Student: The target is aspartate-semialdehyde dehydrogenase from Mycolicibacterium psychrotolerans, possibly just one domain of it.
Target sequence: MYVDEDSSPVRVALIGCTGLLGDVIASSLRAEPGLMVVASVPLLASDSDIAALDADIVVWNAADEQRIAEWLNGYVPTSRVLAITTDGQGAALWELIPHRIELGALSPQSLVETIRGARVGPS
Starting minibinder, 68 residues: SNEELSEELRKFLEYVRENSGEEQAELFREVLEHVSLSELRILKNFYKEDRDFLIEKMEEYAKRELGQ

Predicted starting complex, target first:
């Protein structure tokens, strides 16, 4: 089996992962081929500075999920967010992905059903 | 809370003592002196998954930051 060596590494930014925790997380990621930690910034970094990091995934420690939702909606980044809860007991993955649904030929019925949020169900 | 952090830290250090010995528990106590509750909970999971890895990182941190 040939390995595709043209793949770019996944660019990871760390938010609020300083000190010992930052060392541990970065070392874990560094041990994995195909991943690269491109930035580590404090939890109080501004939302615009976080967006400018241009990471593929942002690991957000002690995350306020309302802040993450507002960040995703306001900056519409290409990044995914791995959010670690403020109590350290859980994690969630946040994505903002365009969803296009082909409707085919338009009819009065399909127009109305689509606008009302109804779809003839996929199989 | 500070009380919750203190209790969870005490329990974790006892767990380290039971599984890695007194010397490692003392190392962890020194390194984790200023740990937050969130950090403690994440580090506990790393310890449970790979003790040797975390012990190595604690030793490196202590040497670099604590002069040990």
């Amino acid at each position: 089996m040939y390995v595709d060596e043209d793949s770019s590494p996944v660019r990871v930014a760390l938010i609020g992962c300083t000190g010992l925790l930052g060392d541990v997380i970065a070392s874990s990621l560094r041990a994995e081929p195909g991943l690269m930690v491109v930035a580590s910034v404090p939890l109080l970094a501004s939302d615009s500075d976080i967006a400018a990091l241009d990471a593929d995934i942002v690991v957000w420690n002690a995350a306020d999920e309302q802040r993450i939702a507002e960040w995703l909606n306001g900056y519409v980044p290409t990044s995914r967010v791995l959010a670690i809860t403020t109590d350290g007991q859980g994690a969630a993955l946040w994505e903002l992905i365009p969803h296009r649904i082909e409707l085919g030929a338009l009819s009065p019925q399909s127009l109305v059903e689509t606008i009302r949020g109804a779809r003839v169900g996929p199989s | 809370s500070n009380e919750e952090l203190s209790e969870e830290l005490r329990k974790f250090l006892e767990y380290v003592r039971e599984n890695s010995g007194e010397e490692q528990a003392e190392l962890f106590r020194e390194v984790l002196e200023h740990v937050s509750l969130s950090e403690l909970r994440i580090l506990k999971n790393f310890y449970k998954e790979d003790r040797d890895f975390l012990i190595e990182k604690m030793e490196e941190y202590a040497k670099r930051e604590l002069g040990q």
Every structure discussed here is a computed model, and every verdict on binding is a prediction drawn from the modelled interface, not a measurement. The first mutant combines Phe46Trp in the binder's helix 3 with Phe53Val in its helix 4. How does it fare against the parent sequence?

Tutor: It is predicted to bind worse, so the parent sequence stays. The binder's Phe53 lies against Ser27 and Ser28 on a target helix, and Val53 keeps no lasting contact there, probably because valine is much smaller. Trp46 still covers the target's Val24 and adds Ser28. The two mutations come together, so the loss can't be pinned on either one.

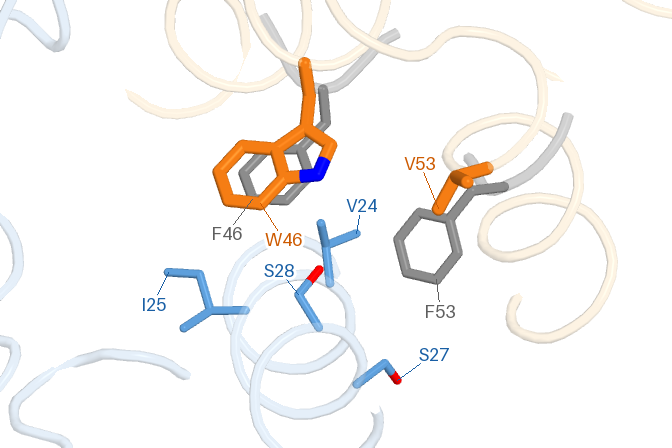
Phe46Trp and Phe53Val, with the old side chains in gray, the new ones in orange, and the target's Val24, Ile25, Ser27 and Ser28 in blue. Here and below, any dashes link polar atoms that lie close in one sampled model; the description keeps to bonds found in a majority of the models.

Student: Next, Phe53Asp is paired with Tyr61Trp, both in helix 4. What does that do?

Tutor: Predicted binding is essentially unchanged, and the parent sequence is kept. Asp53 only grazes the target's Ser28, so most of the Phe53 contact is gone. Trp61 holds on to Gly19 and Leu20, as Tyr61 does, and also reaches the target's Asp23. Elsewhere in the binder, Val31 gains contact with Leu20 and Leu43 with Leu21. The larger aromatic surface of tryptophan may offset what is lost at position 53.

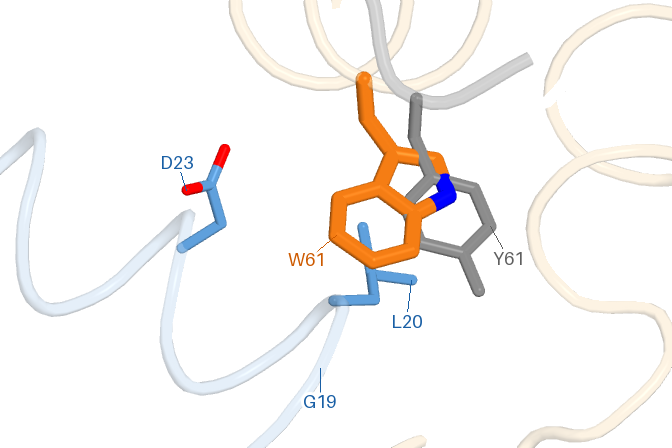
Tyr61Trp beside the target's Gly19, Leu20 and Asp23.

Student: What about Ile42Met in helix 3 with Lys57Ser in helix 4?

Tutor: This mutant is expected to reduce affinity, and neither mutation is carried forward. Met42 keeps the contacts Ile42 makes with the target's Leu21 and Ile84. The visible change is at position 57: Lys57 lies along Val24 and Ser27, while Ser57 hardly meets them. Serine's short side chain probably gives up useful surface, and a new contact from the binder's Val31 to Leu20 does not make up for it.

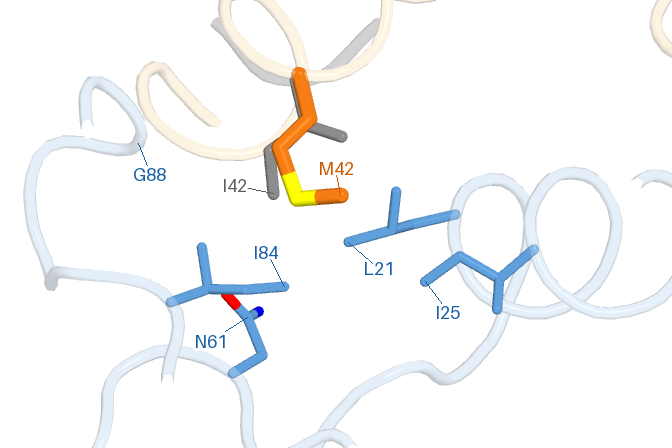
Ile42Met beside the target's Leu21, Ile25, Asn61, Ile84 and Gly88.

Student: Now Leu43Lys in helix 3 together with Phe53Gly in helix 4?

Tutor: Here the modelled interface deteriorates badly, and the parent sequence remains. The model no longer places the binder reliably, so no new contacts can be read. In the parent, Leu43 sits against the target's Leu20 and Val24. A charged lysine is likely a poor match for that greasy pair, although Phe53Gly also strips away a side chain and may contribute.

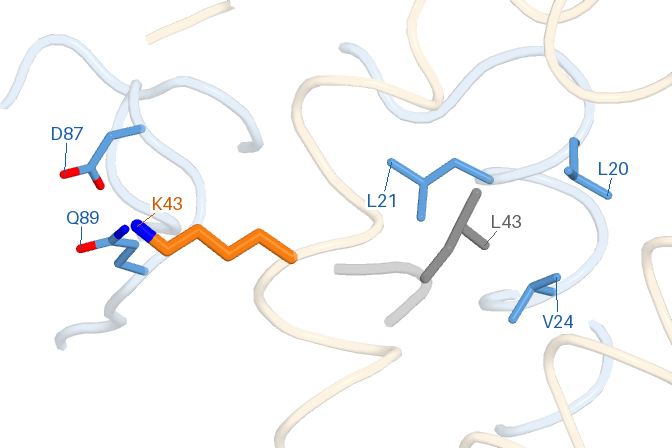
Leu43Lys, laid onto the parent's pose, near the target's Leu20, Leu21, Val24, Asp87 and Gln89.

Student: Suppose Ile42Leu is joined by Met58Phe in helix 4. Both swaps stay nonpolar.

Tutor: Even so, predicted binding is reduced, and the parent sequence holds its place. Leu42 still meets the target's Leu21 and Ile84, and Phe58 still meets Leu20, as Met58 does. The binder's Lys57 loses Val24, while Val31 picks up Leu20. These contacts explain little; the new shapes may simply fit less well.

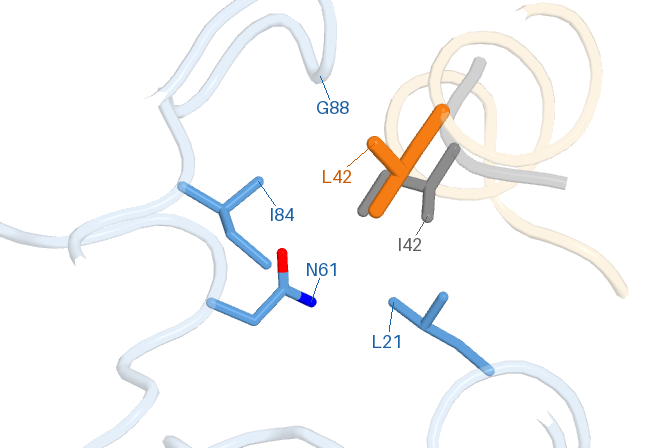
Ile42Leu beside the target's Leu21, Asn61, Ile84 and Gly88.

Student: What happens with Ser38Ala, at the start of the helix 3 contact face, plus Phe53Met?

Tutor: The prediction barely moves, so the parent sequence stays. Ser38 only brushes the target around Asn61 and the loop from Thr86 to Gly88, whereas Ala38 settles against Asp87. Met53 touches Val24 and Ser27 in place of Ser27 and Ser28. The binder's Ile42 also gains Gly88, and its Leu43 gains Leu21. Methionine is long and nonpolar, so it can probably stand in for phenylalanine at position 53.

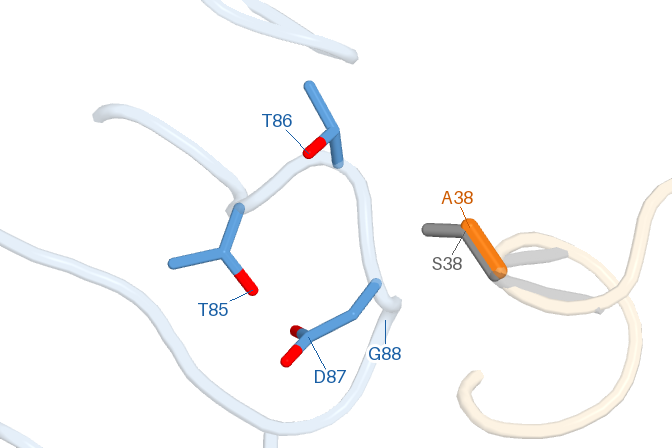
Ser38Ala, with the old binder laid onto the new pose, near the target's Thr85, Thr86, Asp87 and Gly88.

Student: And Phe46Leu in helix 3 with Arg64Lys in helix 4?

Tutor: This one is predicted to bind worse, and it is set aside. Lys64 keeps the salt bridge that Arg64 forms with the target's Asp23, and Leu46 still touches Val24. However, the binder's Leu43 and Leu54 both lose their hold on Val24. Leucine is smaller than phenylalanine and may leave that patch less well covered.

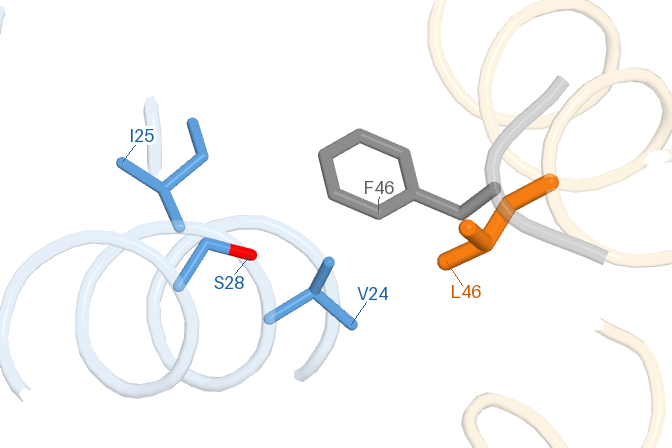
Phe46Leu near the target's Val24, Ile25 and Ser28.

Student: Then comes Glu39Leu in helix 3 with Met58Gln in helix 4.

Tutor: Affinity is expected to drop sharply, so the parent sequence is retained. The model gives no trustworthy placement to read contacts from. In the parent, Glu39 only skims the target's Thr18 and Leu21, while Met58 rests on Leu20. Polar glutamine is probably a weaker partner for that leucine, but the share owed to Leu39 is unknown.

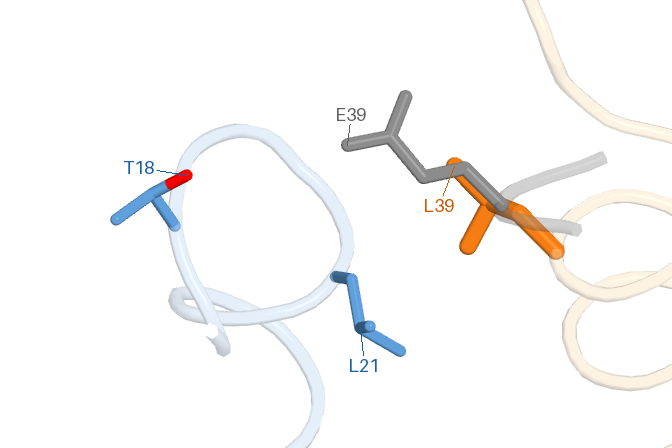
Glu39Leu near the target's Thr18 and Leu21.

Student: What if Glu39 becomes aspartate instead, Glu39Asp, alongside Lys57Met?

Tutor: The mutant is expected to enhance affinity, and both mutations pass into a new parent sequence. Asp39 settles against the target's Leu21, which Glu39 only skims. Met57 keeps Val24 and Ser27 and adds Asp23. Around them, the binder's Ile42 gains Gly88, Leu43 gains Leu21 and Phe53 gains Val24. Nonpolar methionine probably suits Val24 better than charged lysine does, though the credit can't be divided between the two mutations.

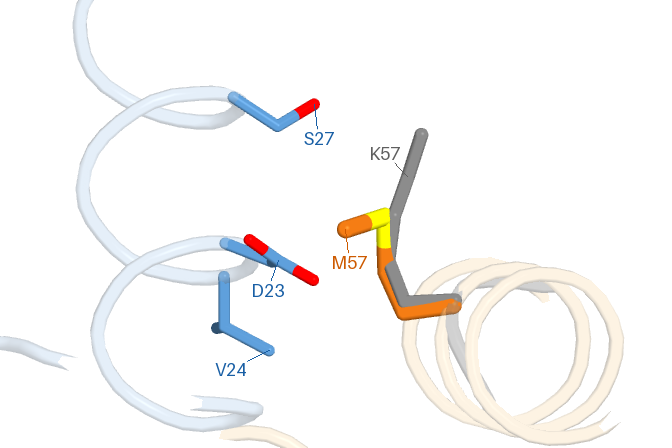
Lys57Met beside the target's Asp23, Val24 and Ser27.

Student: On that new parent, how do Ser38Met and Phe46Met do, both in helix 3?

Tutor: The modelled interface falls apart, and the parent sequence is unchanged. In this parent, Ser38 lies against the target's Asp87, and its side chain hydrogen-bonds to the backbone of Gly88; Phe46 covers Val24. With both replaced, no pose is dependable. Methionine is much bulkier than serine and may crowd the loop, but Phe46Met could be harmful too.

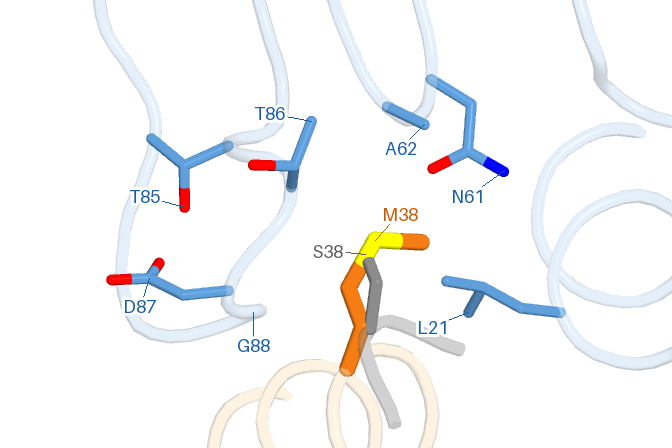
Ser38Met near the target's Leu21, Asn61, Ala62, Thr85, Thr86, Asp87 and Gly88.

Student: Consider Leu5Lys in helix 1 with Asp39Ala in helix 3.

Tutor: Predicted binding stays about level, and the parent sequence is kept. Position 5 has no lasting contact with the target before or after, so a charge there probably has little to act on. Ala39 still sits against the target's Leu21, just as Asp39 does.

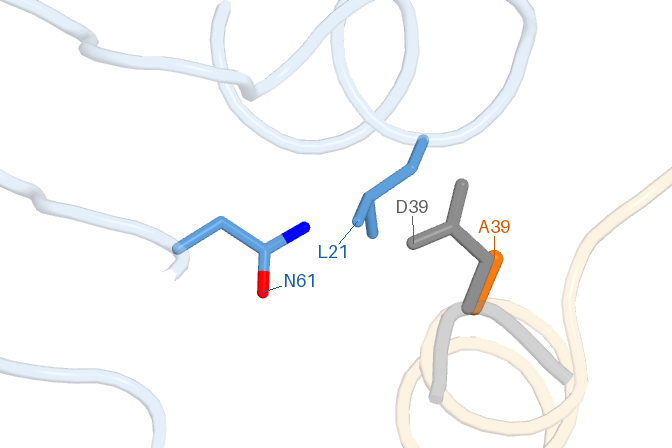
Asp39Ala near the target's Leu21 and Asn61.

Student: What about Asp39Gln with Leu43Phe?

Tutor: Predicted binding is reduced, and neither mutation is kept. Gln39 merely grazes the target's Leu21. Phe43 keeps Leu20 and Leu21 but loses Val24, and the neighbouring Ile42 of the binder loses both Ile84 and Gly88. Phenylalanine's extra bulk may disturb a spot that leucine fills well, though Gln39 could share the blame.

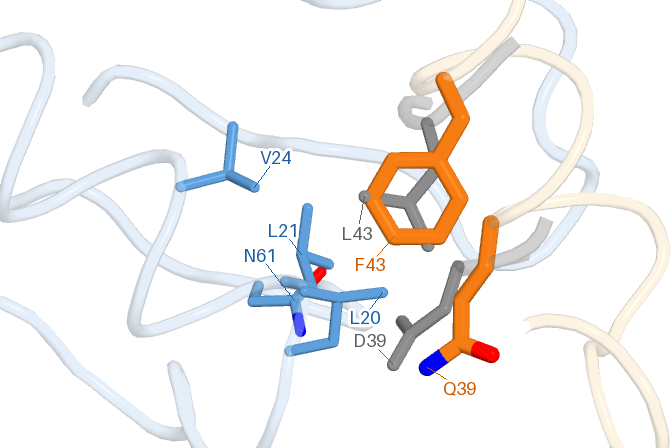
Leu43Phe and Asp39Gln near the target's Leu20, Leu21, Val24 and Asn61.

Student: Leu43Lys returns, this time with Ser38Ala.

Tutor: It is predicted to bind far worse, and again no placement can be trusted. The parent sequence stands. Leu43 touches the target's Leu20, Leu21 and Val24, a nonpolar setting that probably disfavors lysine's charge. Leu43Lys is common to two collapsed mutants, while Ser38Ala is tolerated in another, so suspicion falls on Lys43. It isn't proof, because Ser38 now has a hydrogen bond to lose.

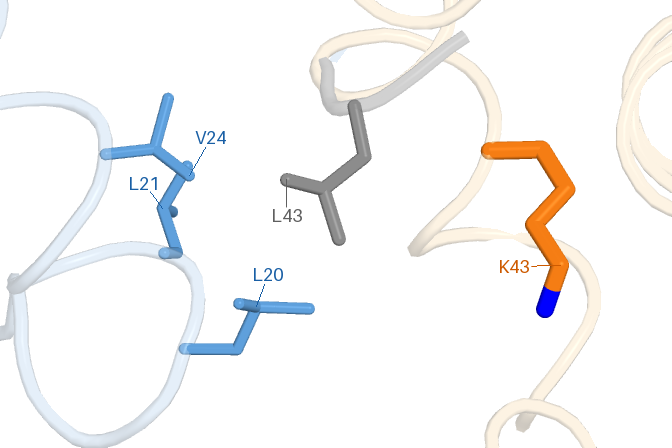
Leu43Lys, laid onto the parent's pose, near the target's Leu20, Leu21 and Val24.

Student: Next, Ser38Gly is combined with Leu54Met in helix 4.

Tutor: Predicted binding is improved, and both mutations join the parent sequence. Gly38 only skims the target's Thr86, Asp87 and Gly88, and the hydrogen bond from Ser38 is gone. Met54 keeps the contact Leu54 makes with Val24, and the binder's Val31 gains Leu20. On balance, these contacts don't account for the gain.

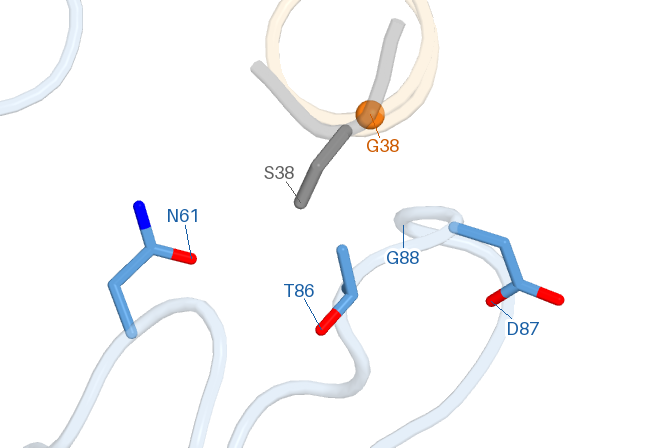
Ser38Gly near the target's Asn61, Thr86, Asp87 and Gly88.

Student: Does Arg41Lys in helix 3 work with Met57Ile in helix 4?

Tutor: The modelled interface deteriorates, so the parent sequence stays. The side chain of Arg41 hydrogen-bonds to the backbone of the target's Asp87 and lies over Gly88 and Gln89; Lys41 has only fleeting contact with Asp87 and Gln89. Lysine keeps the charge but has fewer groups for hydrogen bonding, which may matter here. Ile57 also loses Asp23 while keeping Val24 and Ser27, and the binder's Phe53 gains Ser28.

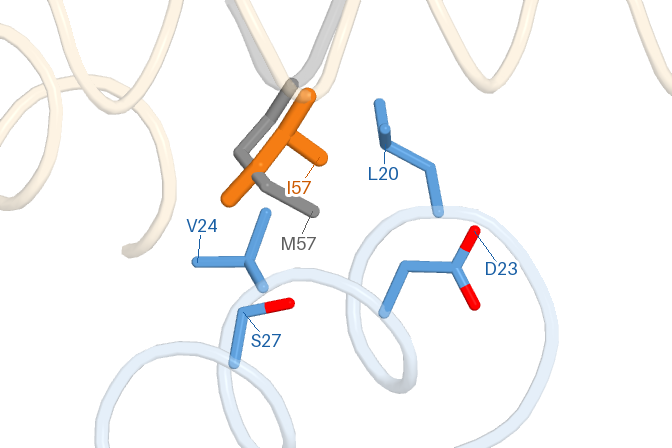
Met57Ile near the target's Leu20, Asp23, Val24 and Ser27.

Student: And Asp39Glu with Ile42Val?

Tutor: Affinity is expected to fall, and the parent sequence is retained. Glu39 slips back to a light touch on the target's Leu21. Val42 keeps Leu21 but loses Ile84 and Gly88, probably because valine is shorter than isoleucine. The two effects can't be separated.

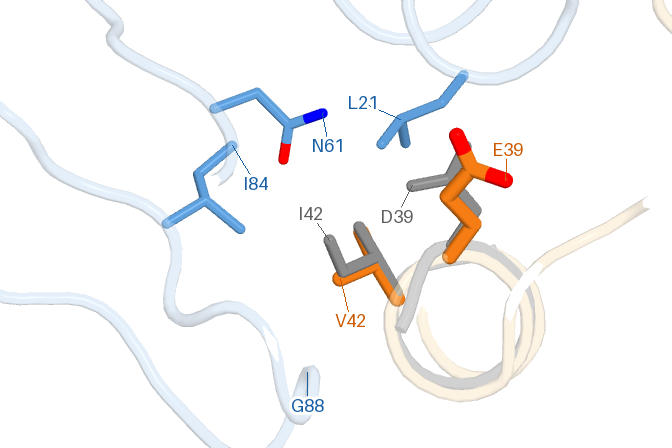
Ile42Val and Asp39Glu near the target's Leu21, Asn61, Ile84 and Gly88.

Student: Now Glu22Pro in helix 2 with Met58Val in helix 4.

Tutor: This mutant is predicted to bind better, and both mutations enter the parent sequence. Position 22 has no lasting target contact either way. Val58 stays against Leu20, as Met58 does. The listed contacts therefore don't explain the gain, though valine at least keeps a nonpolar side chain facing that leucine.

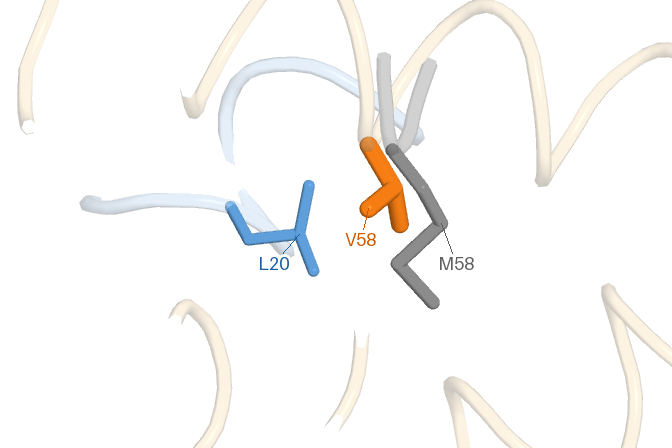
Met58Val beside the target's Leu20.

Student: What do Glu3Arg and Glu7Ala do, both in helix 1?

Tutor: Predicted binding is about the same, so the parent sequence remains. Neither position touches the target before or after. The charge changes are probably too remote to matter much.

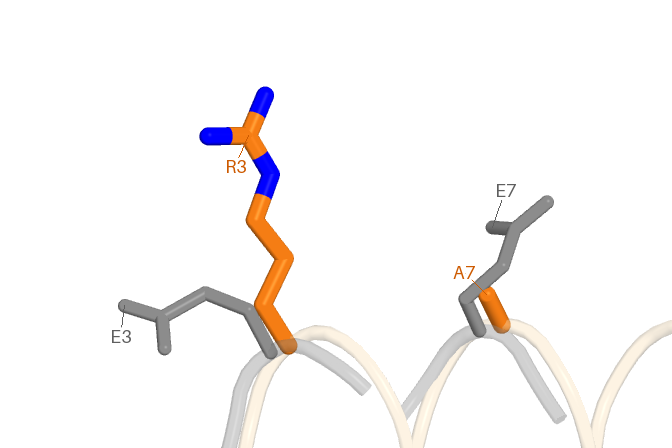
Glu3Arg and Glu7Ala, with no target residue close enough to be drawn.

Student: Finally, Asp39Glu with Leu43Asp?

Tutor: The mutant is predicted to bind far worse, with no reliable pose, and the parent sequence is kept. There, Asp39 rests on the target's Leu21 and hydrogen-bonds with Asn61, while Leu43 meets Leu20, Leu21 and Val24. A negative charge is probably unwelcome among those nonpolar side chains. Asp39Glu also appears in a mutant with a milder loss, which points toward Asp43 without settling the matter.

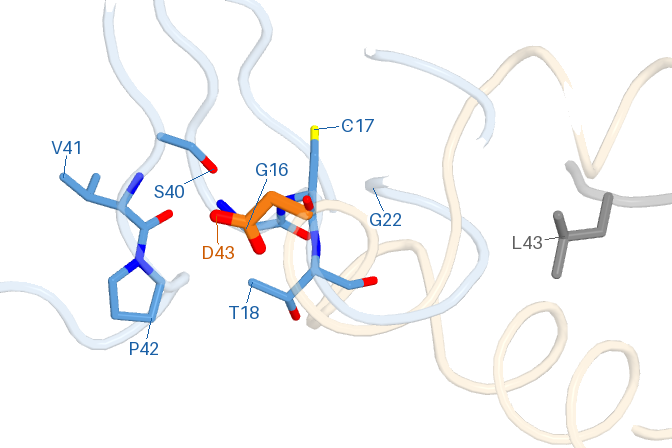
Leu43Asp, laid onto the parent's pose, with the target's Gly16, Cys17, Thr18, Gly22, Ser40, Val41 and Pro42 drawn.

Student: Which design stands at the end?

Tutor: The one that gained Glu22Pro and Met58Val, on top of Glu39Asp, Lys57Met, Ser38Gly and Leu54Met. It is predicted to bind far better than the starting design.
Final binder sequence: SNEELSEELRKFLEYVRENSGPEQAELFREVLEHVSLGDLRILKNFYKEDRDFMIEMVEEYAKRELGQ

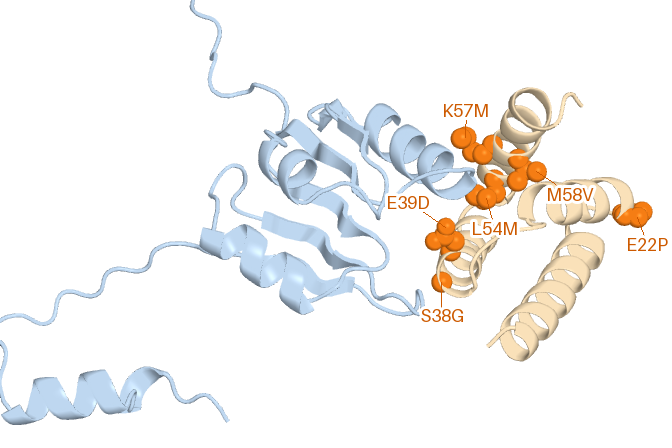
The whole final complex, with the target in pale blue, the binder in pale orange, and the side chains that differ from the start as orange spheres.

Student: So what does this target want from a binder?

Tutor: The predictions favor a nonpolar face on helices 3 and 4, set against the target's Leu20, Leu21 and Val24. Leu43 is its centre: lysine and aspartate there appear only in collapsed mutants, and phenylalanine in a weaker one. Ile42 and Phe46 also look best left alone, since every mutant that changes them is predicted to be worse, though always with a second mutation present.

In helix 4, position 57 favors methionine over lysine, with serine and isoleucine both in weaker mutants. Position 58 favors a nonpolar side chain of modest size: valine does well, phenylalanine less so, and glutamine appears in a collapse. Methionine is acceptable at 54. Position 53 is more forgiving, and tryptophan can replace Tyr61 without a predicted loss.

Around this face, polar groups have specific jobs. Arg41 reaches the target's loop at Asp87 to Gln89, and lysine looks like a poor substitute. Arg64 pairs with the target's Asp23; lysine keeps that salt bridge, but in a weaker mutant. At 39, short aspartate is favored over glutamate or glutamine, and alanine is tolerated. At 38, small is safest: glycine is in an improved mutant, methionine in a collapsed one.

Helix 1 makes no contact, and the changes tried there hardly matter. Above all, avoid putting charge at position 43. Most of these lessons come from paired mutations, so they remain leads to test one at a time.